How does a small protein grip a surface that is both greasy and charged? The target, a response regulator from Caulobacteraceae, presents a helix on which leucines and a phenylalanine sit among acidic side chains. Covering the greasy groups shuts out water, which the neighboring charges are reluctant to give up.

Target sequence: MRIPSILVIEDEALVALDLEFTLEEMGWSVAGSLGGVGQALAWLDREPCPDAALLDVNLGGETVFPVAKALAARRIPFAFATGYADMVARSDFSAAPTLIKPVDRDLLKQVLDGLLGKPAGAA

Starting design, an 88-residue minibinder: KFTVKEVLRRIAEIIRDYLKKKAKSAKSEEEKEYYKNQLKYLERVIERFENYPDDPKDLEKFLKYFKKFGDDHEDVREEVEEIIKLLQ

The two are predicted to dock like this:
């Protein structure tokens, strides 16, 4: 049985910490927790593909969309977790699931289950 | 000598006071909401280390991210660093 792995792209310390514990409590592993676009792109070039990713849109003054493009090119499903939903709506990734911070635990589980192909209400 | 959890409580108080001050002095509703959301995340973090078993791996993770918070927020960096030294 393989534990699903989630890549987290988040530069805010308290948010990243909360997400790591929340994901682990749900039975998922954190494949990586990265705070920058360049760091994330290098990580994707060197590491095994995660099963899904959670992306914060604003990473200390840069946007995450180059990472979203790289994930899409690798067919890695992803969702956004952001305080600014309108930036996603105006992007090329407006169809991706978007969670508003602070992230609701039950909604996060529902979104990630959907990304990993689990039916709603399973287990 | 201080336990890791006592150090975490002291750092959490520093972070809480900082975030409350920034929310109160915020110059826009957007900035105010940002700091209020950070406070909500902080309270989730506090609940975890106060109510969960003391696993050294988990306590180390809390310290890592509290140090990162200090590094990212100049106004509290030195105070956070001094409190982490209480573990030595």
């Amino acid at each position: 049985m393989r534990i699903p792995s989630i890549l987290v792209i988040e530069d805010e310390a308290l948010v990243a910490l909360d997400l790591e514990f929340t994901l682990e409590e749900m039975g998922w592993s954190v494949a990586g927790s990265l705070g920058g676009v360049g760091q994330a792109l290098a990580w994707l070039d060197r590491e095994p593909c995660p099963d899904a990713a959670l992306l914060d849109v604003n990473l200390g003054g840069e946007t995450v969309f180059p990472v979203a493009k790289a994930l899409a090119a690798r067919r890695i499903p992803f969702a956004f977790a952001t305080g600014y939903a309108d930036m996603v709506a105006r992007s090329d990734f407006s169809a991706a699931p978007t969670l508003i911070k602070p992230v609701d635990r039950d909604l996060l589980k529902q979104v990630l289950d959907g990304l990993l192909g689990k039916p709603a209400g399973a287990a | 000598k201080f336990t890791v959890k006592e150090v975490l409580r002291r750092i959490a108080e520093i972070i809480r006071d900082y975030l409350k001050k920034k929310a109160k002095s915020a110059k826009s509703e957007e900035e105010k909401e940002y700091y209020k959301n950070q406070l909500k995340y902080l309270e989730r973090v506090i609940e975890r280390f106060e109510n969960y078993p003391d696993d050294p791996k988990d306590l180390e993770k809390f310290l890592k991210y509290f140090k990162k918070f200090g590094d990212d927020h100049e106004d509290v960096r030195e105070e956070v660093e001094e409190i982490i030294k209480l573990l030595q």

The binder meets this surface mainly with its second and third helices. Every structure and outcome here is computed, and none has been tested by experiment. Each mutant is made from, and compared with, the best design so far, and swaps always name binder residues.

Problem: In which direction do K61R and R77K push predicted binding?

Solution: Upward, and both are carried forward. On helix 3, R61 does what the lysine did, lying against target L17 and F21 and forming salt bridges with E20 and E24. Arginine's broad charged tip may bridge those acids better, but the contacts don't show why the design improves. Position 77, on helix 4, stays clear of the target.

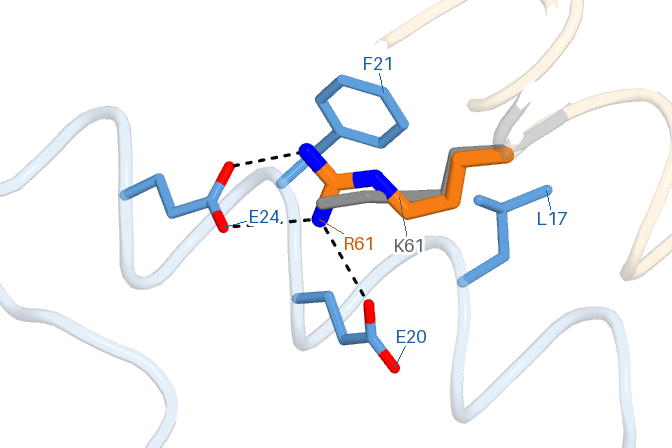
K61R beside target L17, E20, F21 and E24, with the old side chain gray, the new one orange and target residues blue. Here and below, any dashes link polar atoms that lie close in one sampled model; some don't hold up in repeat predictions, and the text doesn't count them.

Problem: Does modelled binding rise after V45L and F62M?

Solution: No, it stays about flat, so neither is kept. On helix 2, V45 touched only target L17, while leucine also reaches L14, D18 and F21. M62, on helix 3, preserves the phenylalanine's contacts with target L17 and F21. Binder R48 loses its hydrogen bond to target T22.

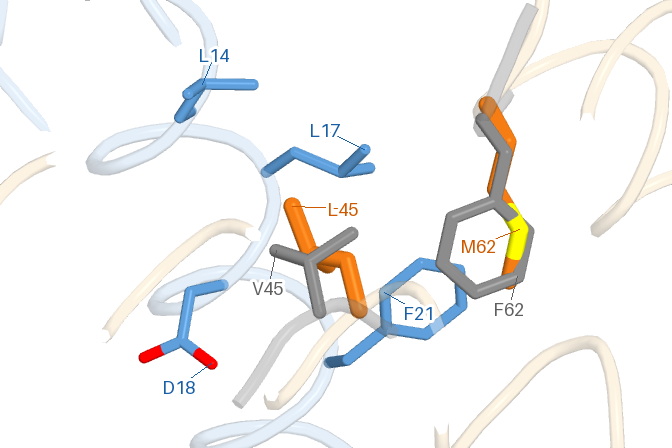
V45L and F62M with target L14, L17, D18 and F21.

Problem: Is the F66L, K68R mutant a predicted gain, loss or neutral change?

Solution: A loss. On helix 3, F66 rested against target L14, which the smaller leucine only grazes. R68 still touches target A13, but its backbone hydrogen bond moves from D11 to E10. Thinner cover over L14 is one plausible cost.

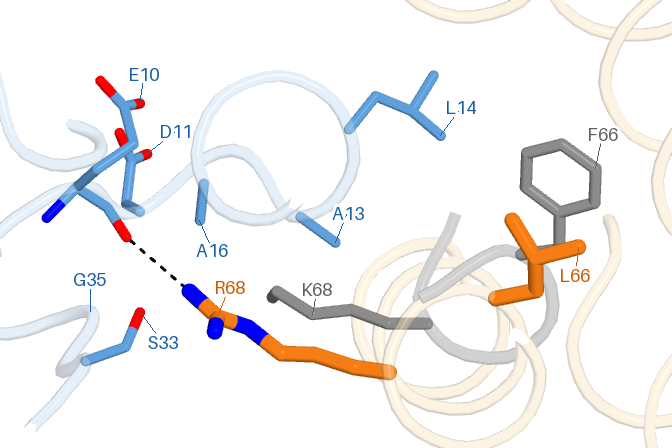
F66L and K68R with target E10, D11, A13, L14, A16, S33 and G35.

Problem: What do N37Y and R48Q mean for predicted target engagement?

Solution: Probably weaker engagement. On helix 2, R48 formed salt bridges with target D18 and E25. Neutral glutamine still meets F21 and hydrogen bonds to D18, but gives up both charge pairings, a likely penalty on an acidic surface. Position 37, on the same helix, trades target P102 for K101.

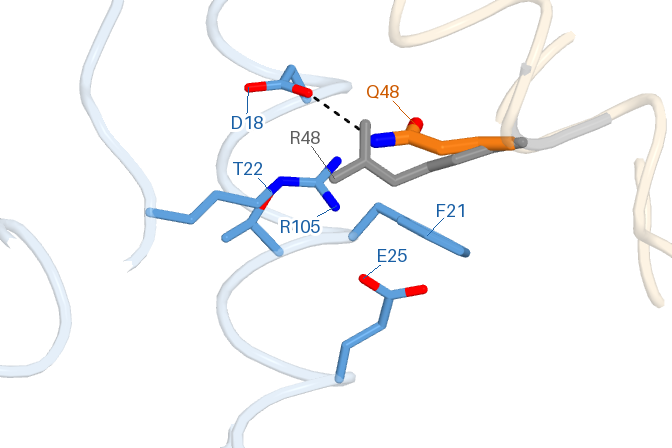
R48Q with target D18, F21, T22, E25 and R105.

Problem: Which way do R61K and F66R move computed binding?

Solution: Sharply downward. R66 has no lasting hold on the target, so target L14 loses a greasy partner, and a charge is probably unwelcome there. K61 keeps the salt bridge to target E24 but loses the one to E20.

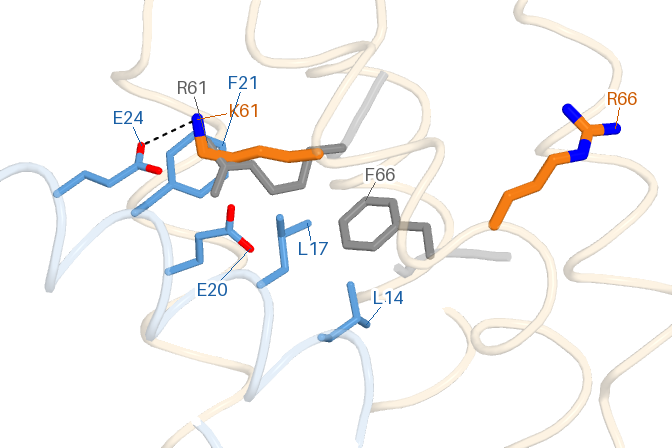
R61K and F66R with target L14, L17, E20, F21 and E24.

Problem: Does predicted binding rise after L42R and R61K?

Solution: No, it falls steeply. On helix 2, R42 still touches target L14, as the leucine did, and adds a salt bridge to E12. However, binder Y41 slips off target L14, while K61 retains its salt bridges. The new ion pair may be poor compensation for putting a charge beside a hydrophobic patch.

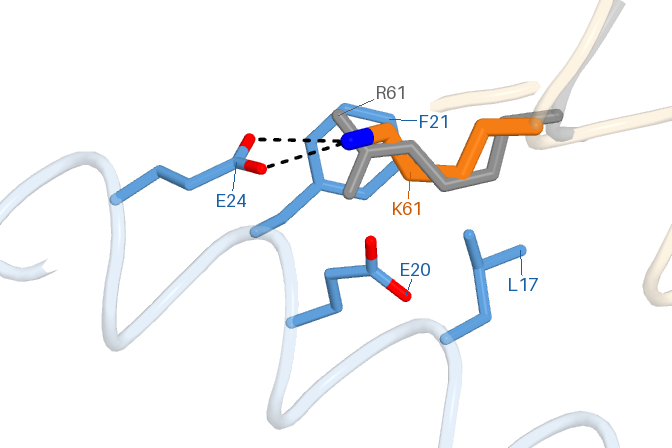
R61K with target L17, E20, F21 and E24.

Problem: Do K68H and F69H make for a modelled gain, a loss or neither?

Solution: A large loss. H68 gives up the lysine's hydrogen bond to the target D11 backbone and its contact with A13. Next door, F69 covered target L14, whereas the more polar histidine merely brushes D11 and A13. The disturbance seems to spread, since binder R48 loses its salt bridge to target D18.

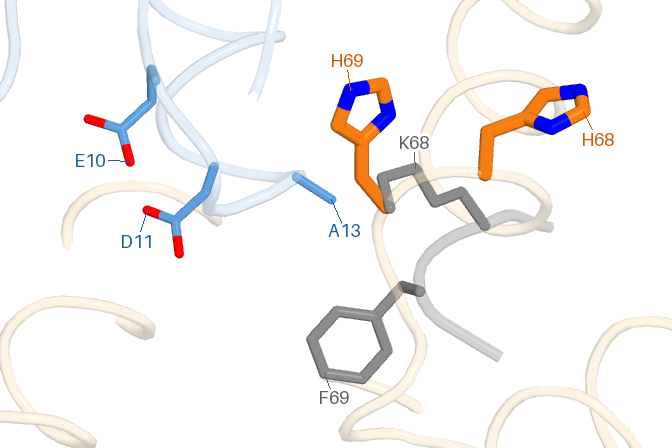
K68H and F69H near target E10, D11 and A13, with the old binder laid onto the new pose.

Problem: What consequence is expected from F66V and K68Y?

Solution: Probably much weaker engagement. Valine appears too short to reach target L14. Y68 hardly meets target A13 and fails to replace the hydrogen bond to D11. Binder R48 again lets go of target D18.

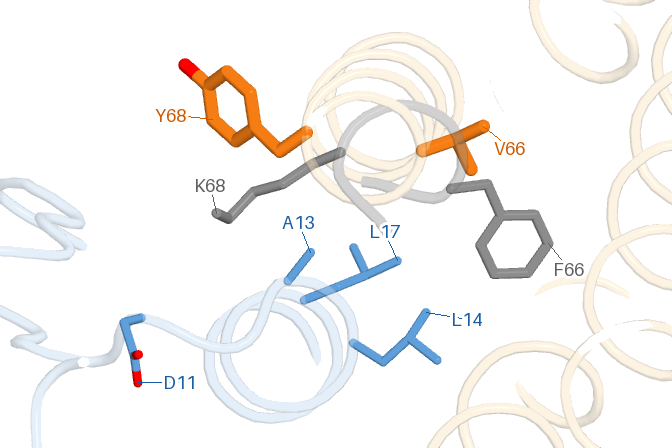
F66V and K68Y with target D11, A13, L14 and L17.

Problem: In which direction do R44M and R48Y push predicted binding?

Solution: Downward. On helix 2, R44 paired with target D18 and hydrogen bonded to the V103 backbone, and methionine can do neither. Y48 keeps only the contact with target F21. This leaves target D18 without either arginine, which plausibly explains the drop.

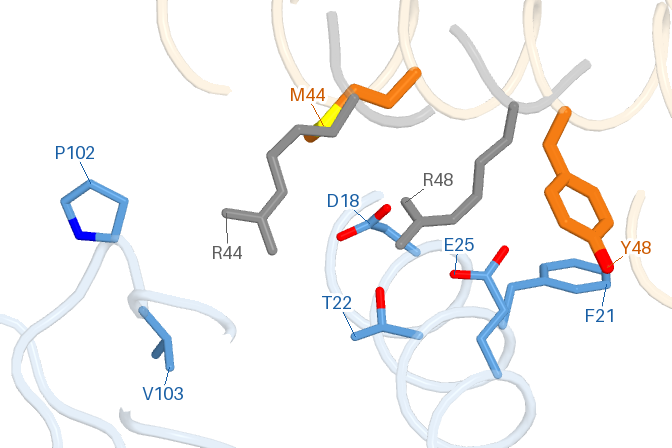
R44M and R48Y with target D18, F21, T22, E25, P102 and V103.

Problem: Does computed binding rise after Y41L and K68H?

Solution: No, it falls. Y41, on helix 2, stretched from target L14, V15 and D18 to the loop carrying P102 and V103. Leucine keeps the helix contacts, but misses P102 and has no hydroxyl to offer the V103 backbone. H68 touches target A13 without bonding to D11, so either swap could be responsible.

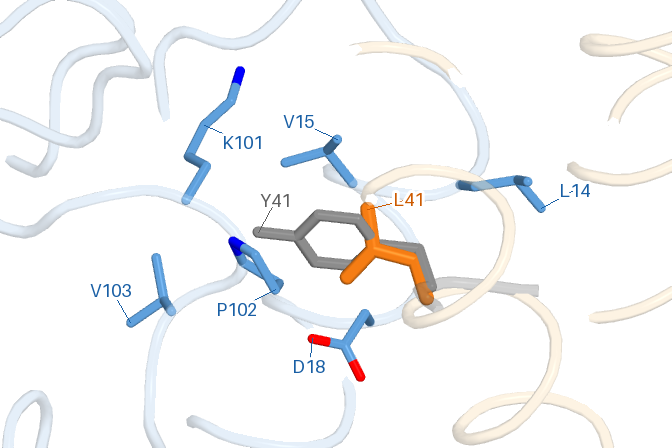
Y41L with target L14, V15, D18, K101, P102 and V103.

Problem: Is the V45Y, F69L mutant a predicted gain, loss or neutral change?

Solution: A large loss. Y45 touches target L17 just as valine did, and L69 keeps target L14 while adding A13. These contacts don't explain the drop. Binder Y41 does lose target L14, so the bulky new tyrosine may be unsettling the fit.

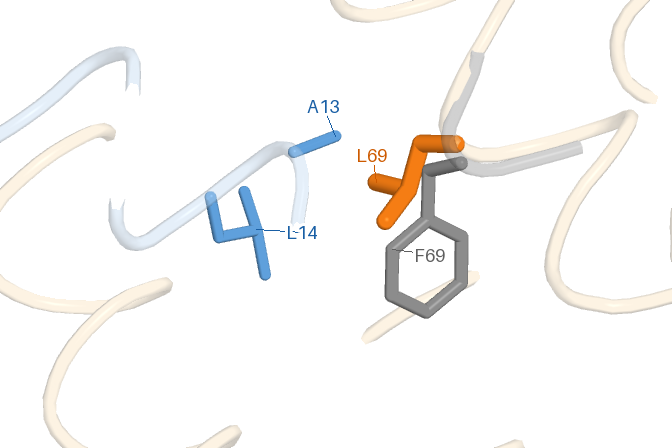
F69L with target A13 and L14.

Problem: What do R44H and R61W mean for modelled engagement?

Solution: Probably much weaker engagement. H44 only skims target D18 and loses the V103 backbone bond. W61 lies against target E20, F21 and E24 and hydrogen bonds to E20, but leaves L17 and forms no salt bridges. Losing positive charge on both helices likely matters.

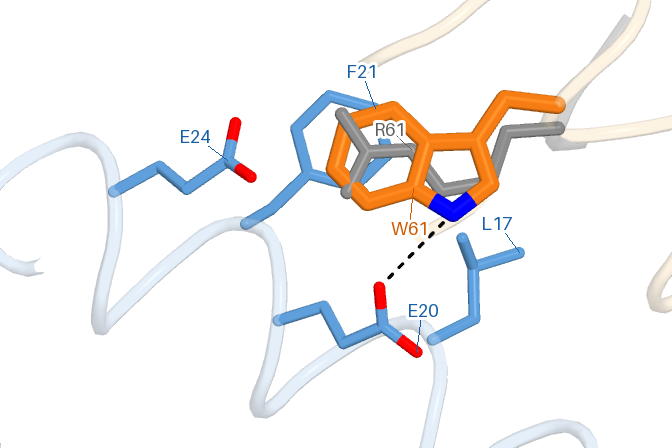
R61W with target L17, E20, F21 and E24.

Problem: Which way do Y34W and Y52R move predicted binding?

Solution: Nowhere much, and neither is kept. On helix 2, W34 stays against target E12 without the tyrosine's hydrogen bond. In the loop after that helix, R52 replaces a hydrogen bond to target E25 with a salt bridge and reaches F21. These positions may be forgiving, or the effects may cancel.

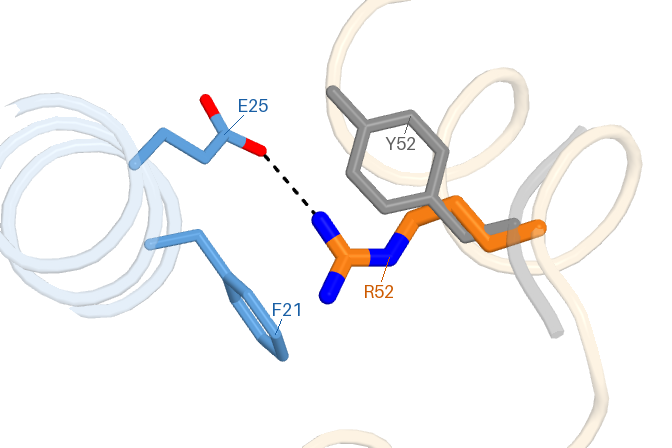
Y52R with target F21 and E25.

Problem: Does modelled binding rise after R48F and R61K?

Solution: No, it falls. F48 lies along target D18, F21, T22 and E25, covering the acids without balancing their charge. K61 keeps its salt bridges, though it undoes an earlier swap and may share the blame. Like glutamine and tyrosine, phenylalanine seems a poor substitute for R48.

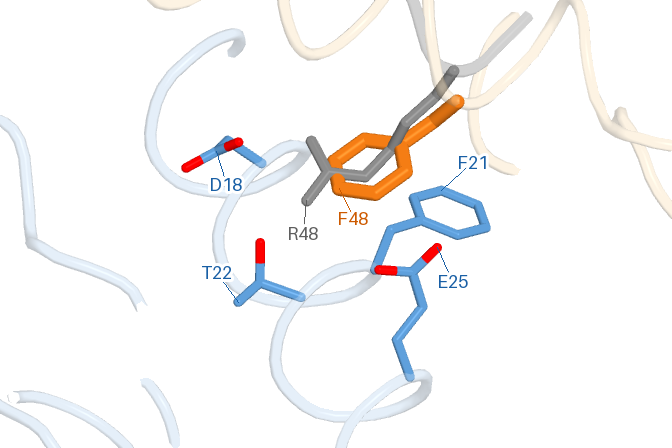
R48F with target D18, F21, T22 and E25.

Problem: Do N37I and V45L make for a computed gain, a loss or neither?

Solution: A gain, and both are carried forward. Where asparagine touched target P102, I37 also meets K101, and its hydrocarbon should suit the proline ring and lysine stem. L45 extends from target L17 to L14 and D18. V45L was neutral alongside F62M, which hints at a role for I37, but neither swap is tested alone.

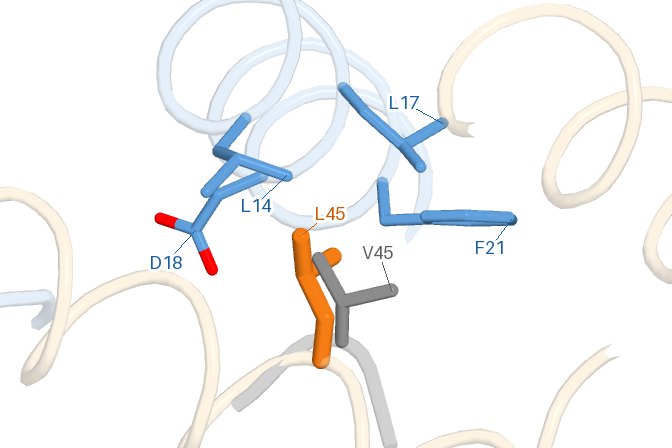
V45L with target L14, L17, D18 and F21.

Problem: What consequence is expected from K40A and D75E?

Solution: Probably no change in engagement, so neither is kept. On helix 2, alanine still touches target P102, suggesting that the lysine's charged tip adds little. Position 75, in a binder loop, makes no lasting contact before or after.

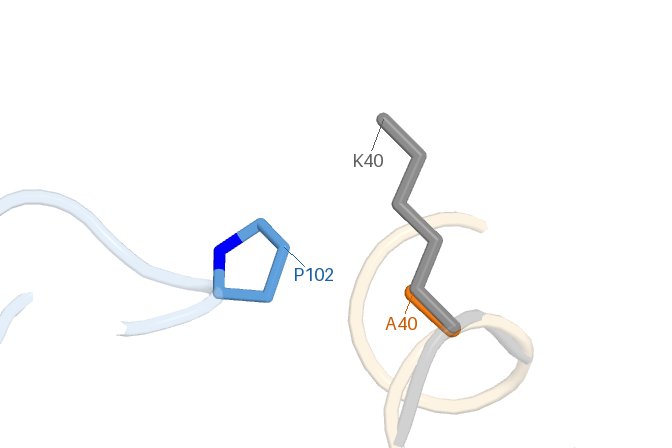
K40A beside target P102.

Problem: In which direction do E29K and K67R push predicted binding?

Solution: Nowhere; it stays about level, and both are dropped. Neither position 29 on helix 2 nor position 67 on helix 3 holds the target, with either side chain. Extra positive charge seems of little use without a partner in reach.

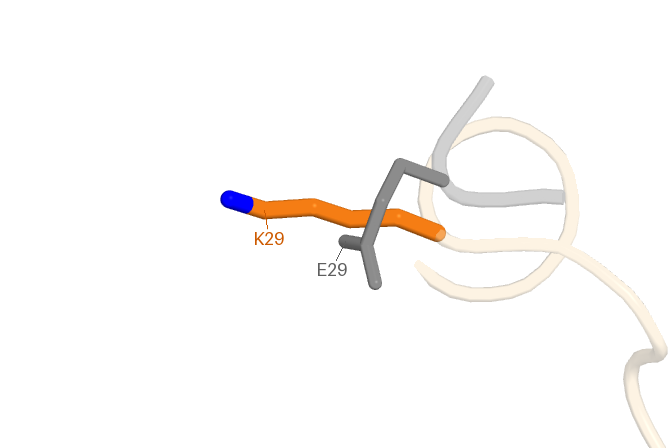
E29K, with no target residue close enough to draw.

Problem: Does computed binding rise after P56E and E74K?

Solution: No, it stays about flat, and these are dropped too. Position 56 on helix 3 and position 74 in the following loop remain out of steady contact with the target, which fits the result.

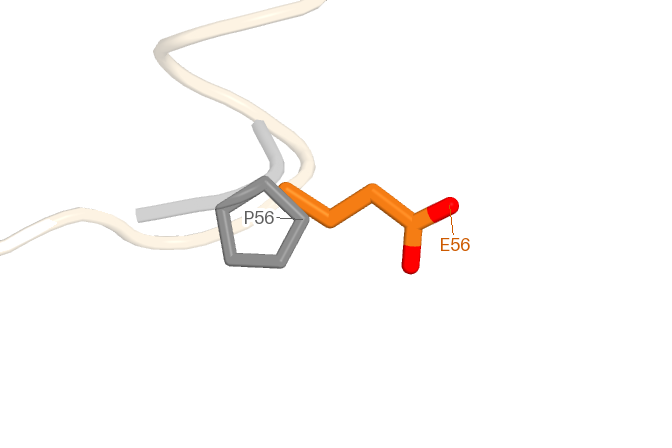
P56E, with no target residue close enough to draw.

Problem: Is the E33K, F62M mutant a predicted gain, loss or neutral change?

Solution: Neutral, so neither is kept. On helix 2, K33 gains a hydrogen bond to the target G83 backbone, where glutamate made no steady contact. M62 again matches phenylalanine against target L17 and F21, suggesting that this position can do without a ring.

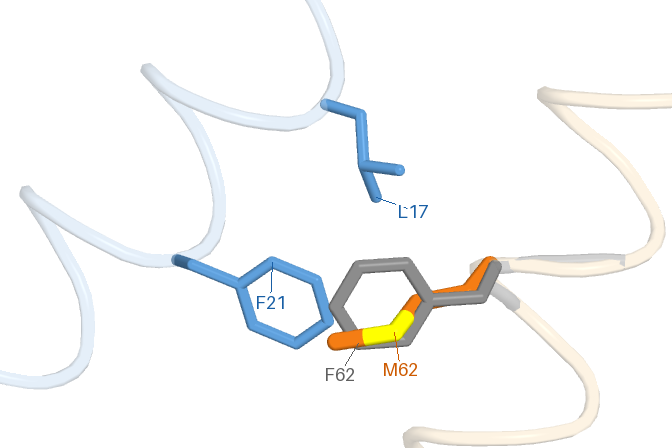
F62M with target L17 and F21.

The best design overall carries N37I, V45L, K61R and R77K. It is predicted to bind better than the starting design, and its interface is modelled with confidence.

Final sequence: KFTVKEVLRRIAEIIRDYLKKKAKSAKSEEEKEYYKIQLKYLERLIERFENYPDDPKDLERFLKYFKKFGDDHEDVKEEVEEIIKLLQ

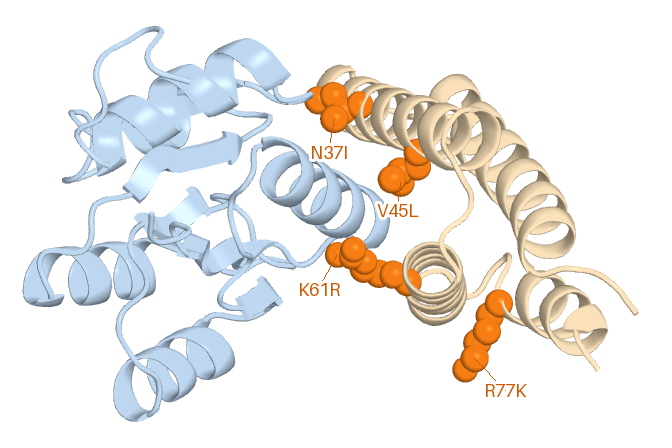
The final complex, with the target pale blue, the binder pale orange and side chains that differ from the start as orange spheres.

So what does this target want? The swaps all came in pairs, so lessons about single positions are inferences. The predictions favor a hydrophobic center, with binder L42, L45, F66 and F69 around target L14, and F62 or a methionine over target L17 and F21. They also favor binder I37 against the target's K101 and P102, and Y41 reaching from the target helix to the V103 backbone.

Around that center, the predictions favor long, positive side chains aimed at specific partners. Binder R44 and R48 pair with target D18, and R48 also with E25. Binder R61 bridges target E20 and E24, while binder K68 bonds to the target D11 backbone.

They disfavor mutants that shrink the rings beside target L14, put charge at binder positions 42 or 66, bring tyrosine to 45, or replace the interface arginines or K68. Changing charges away from the interface brings no predicted benefit.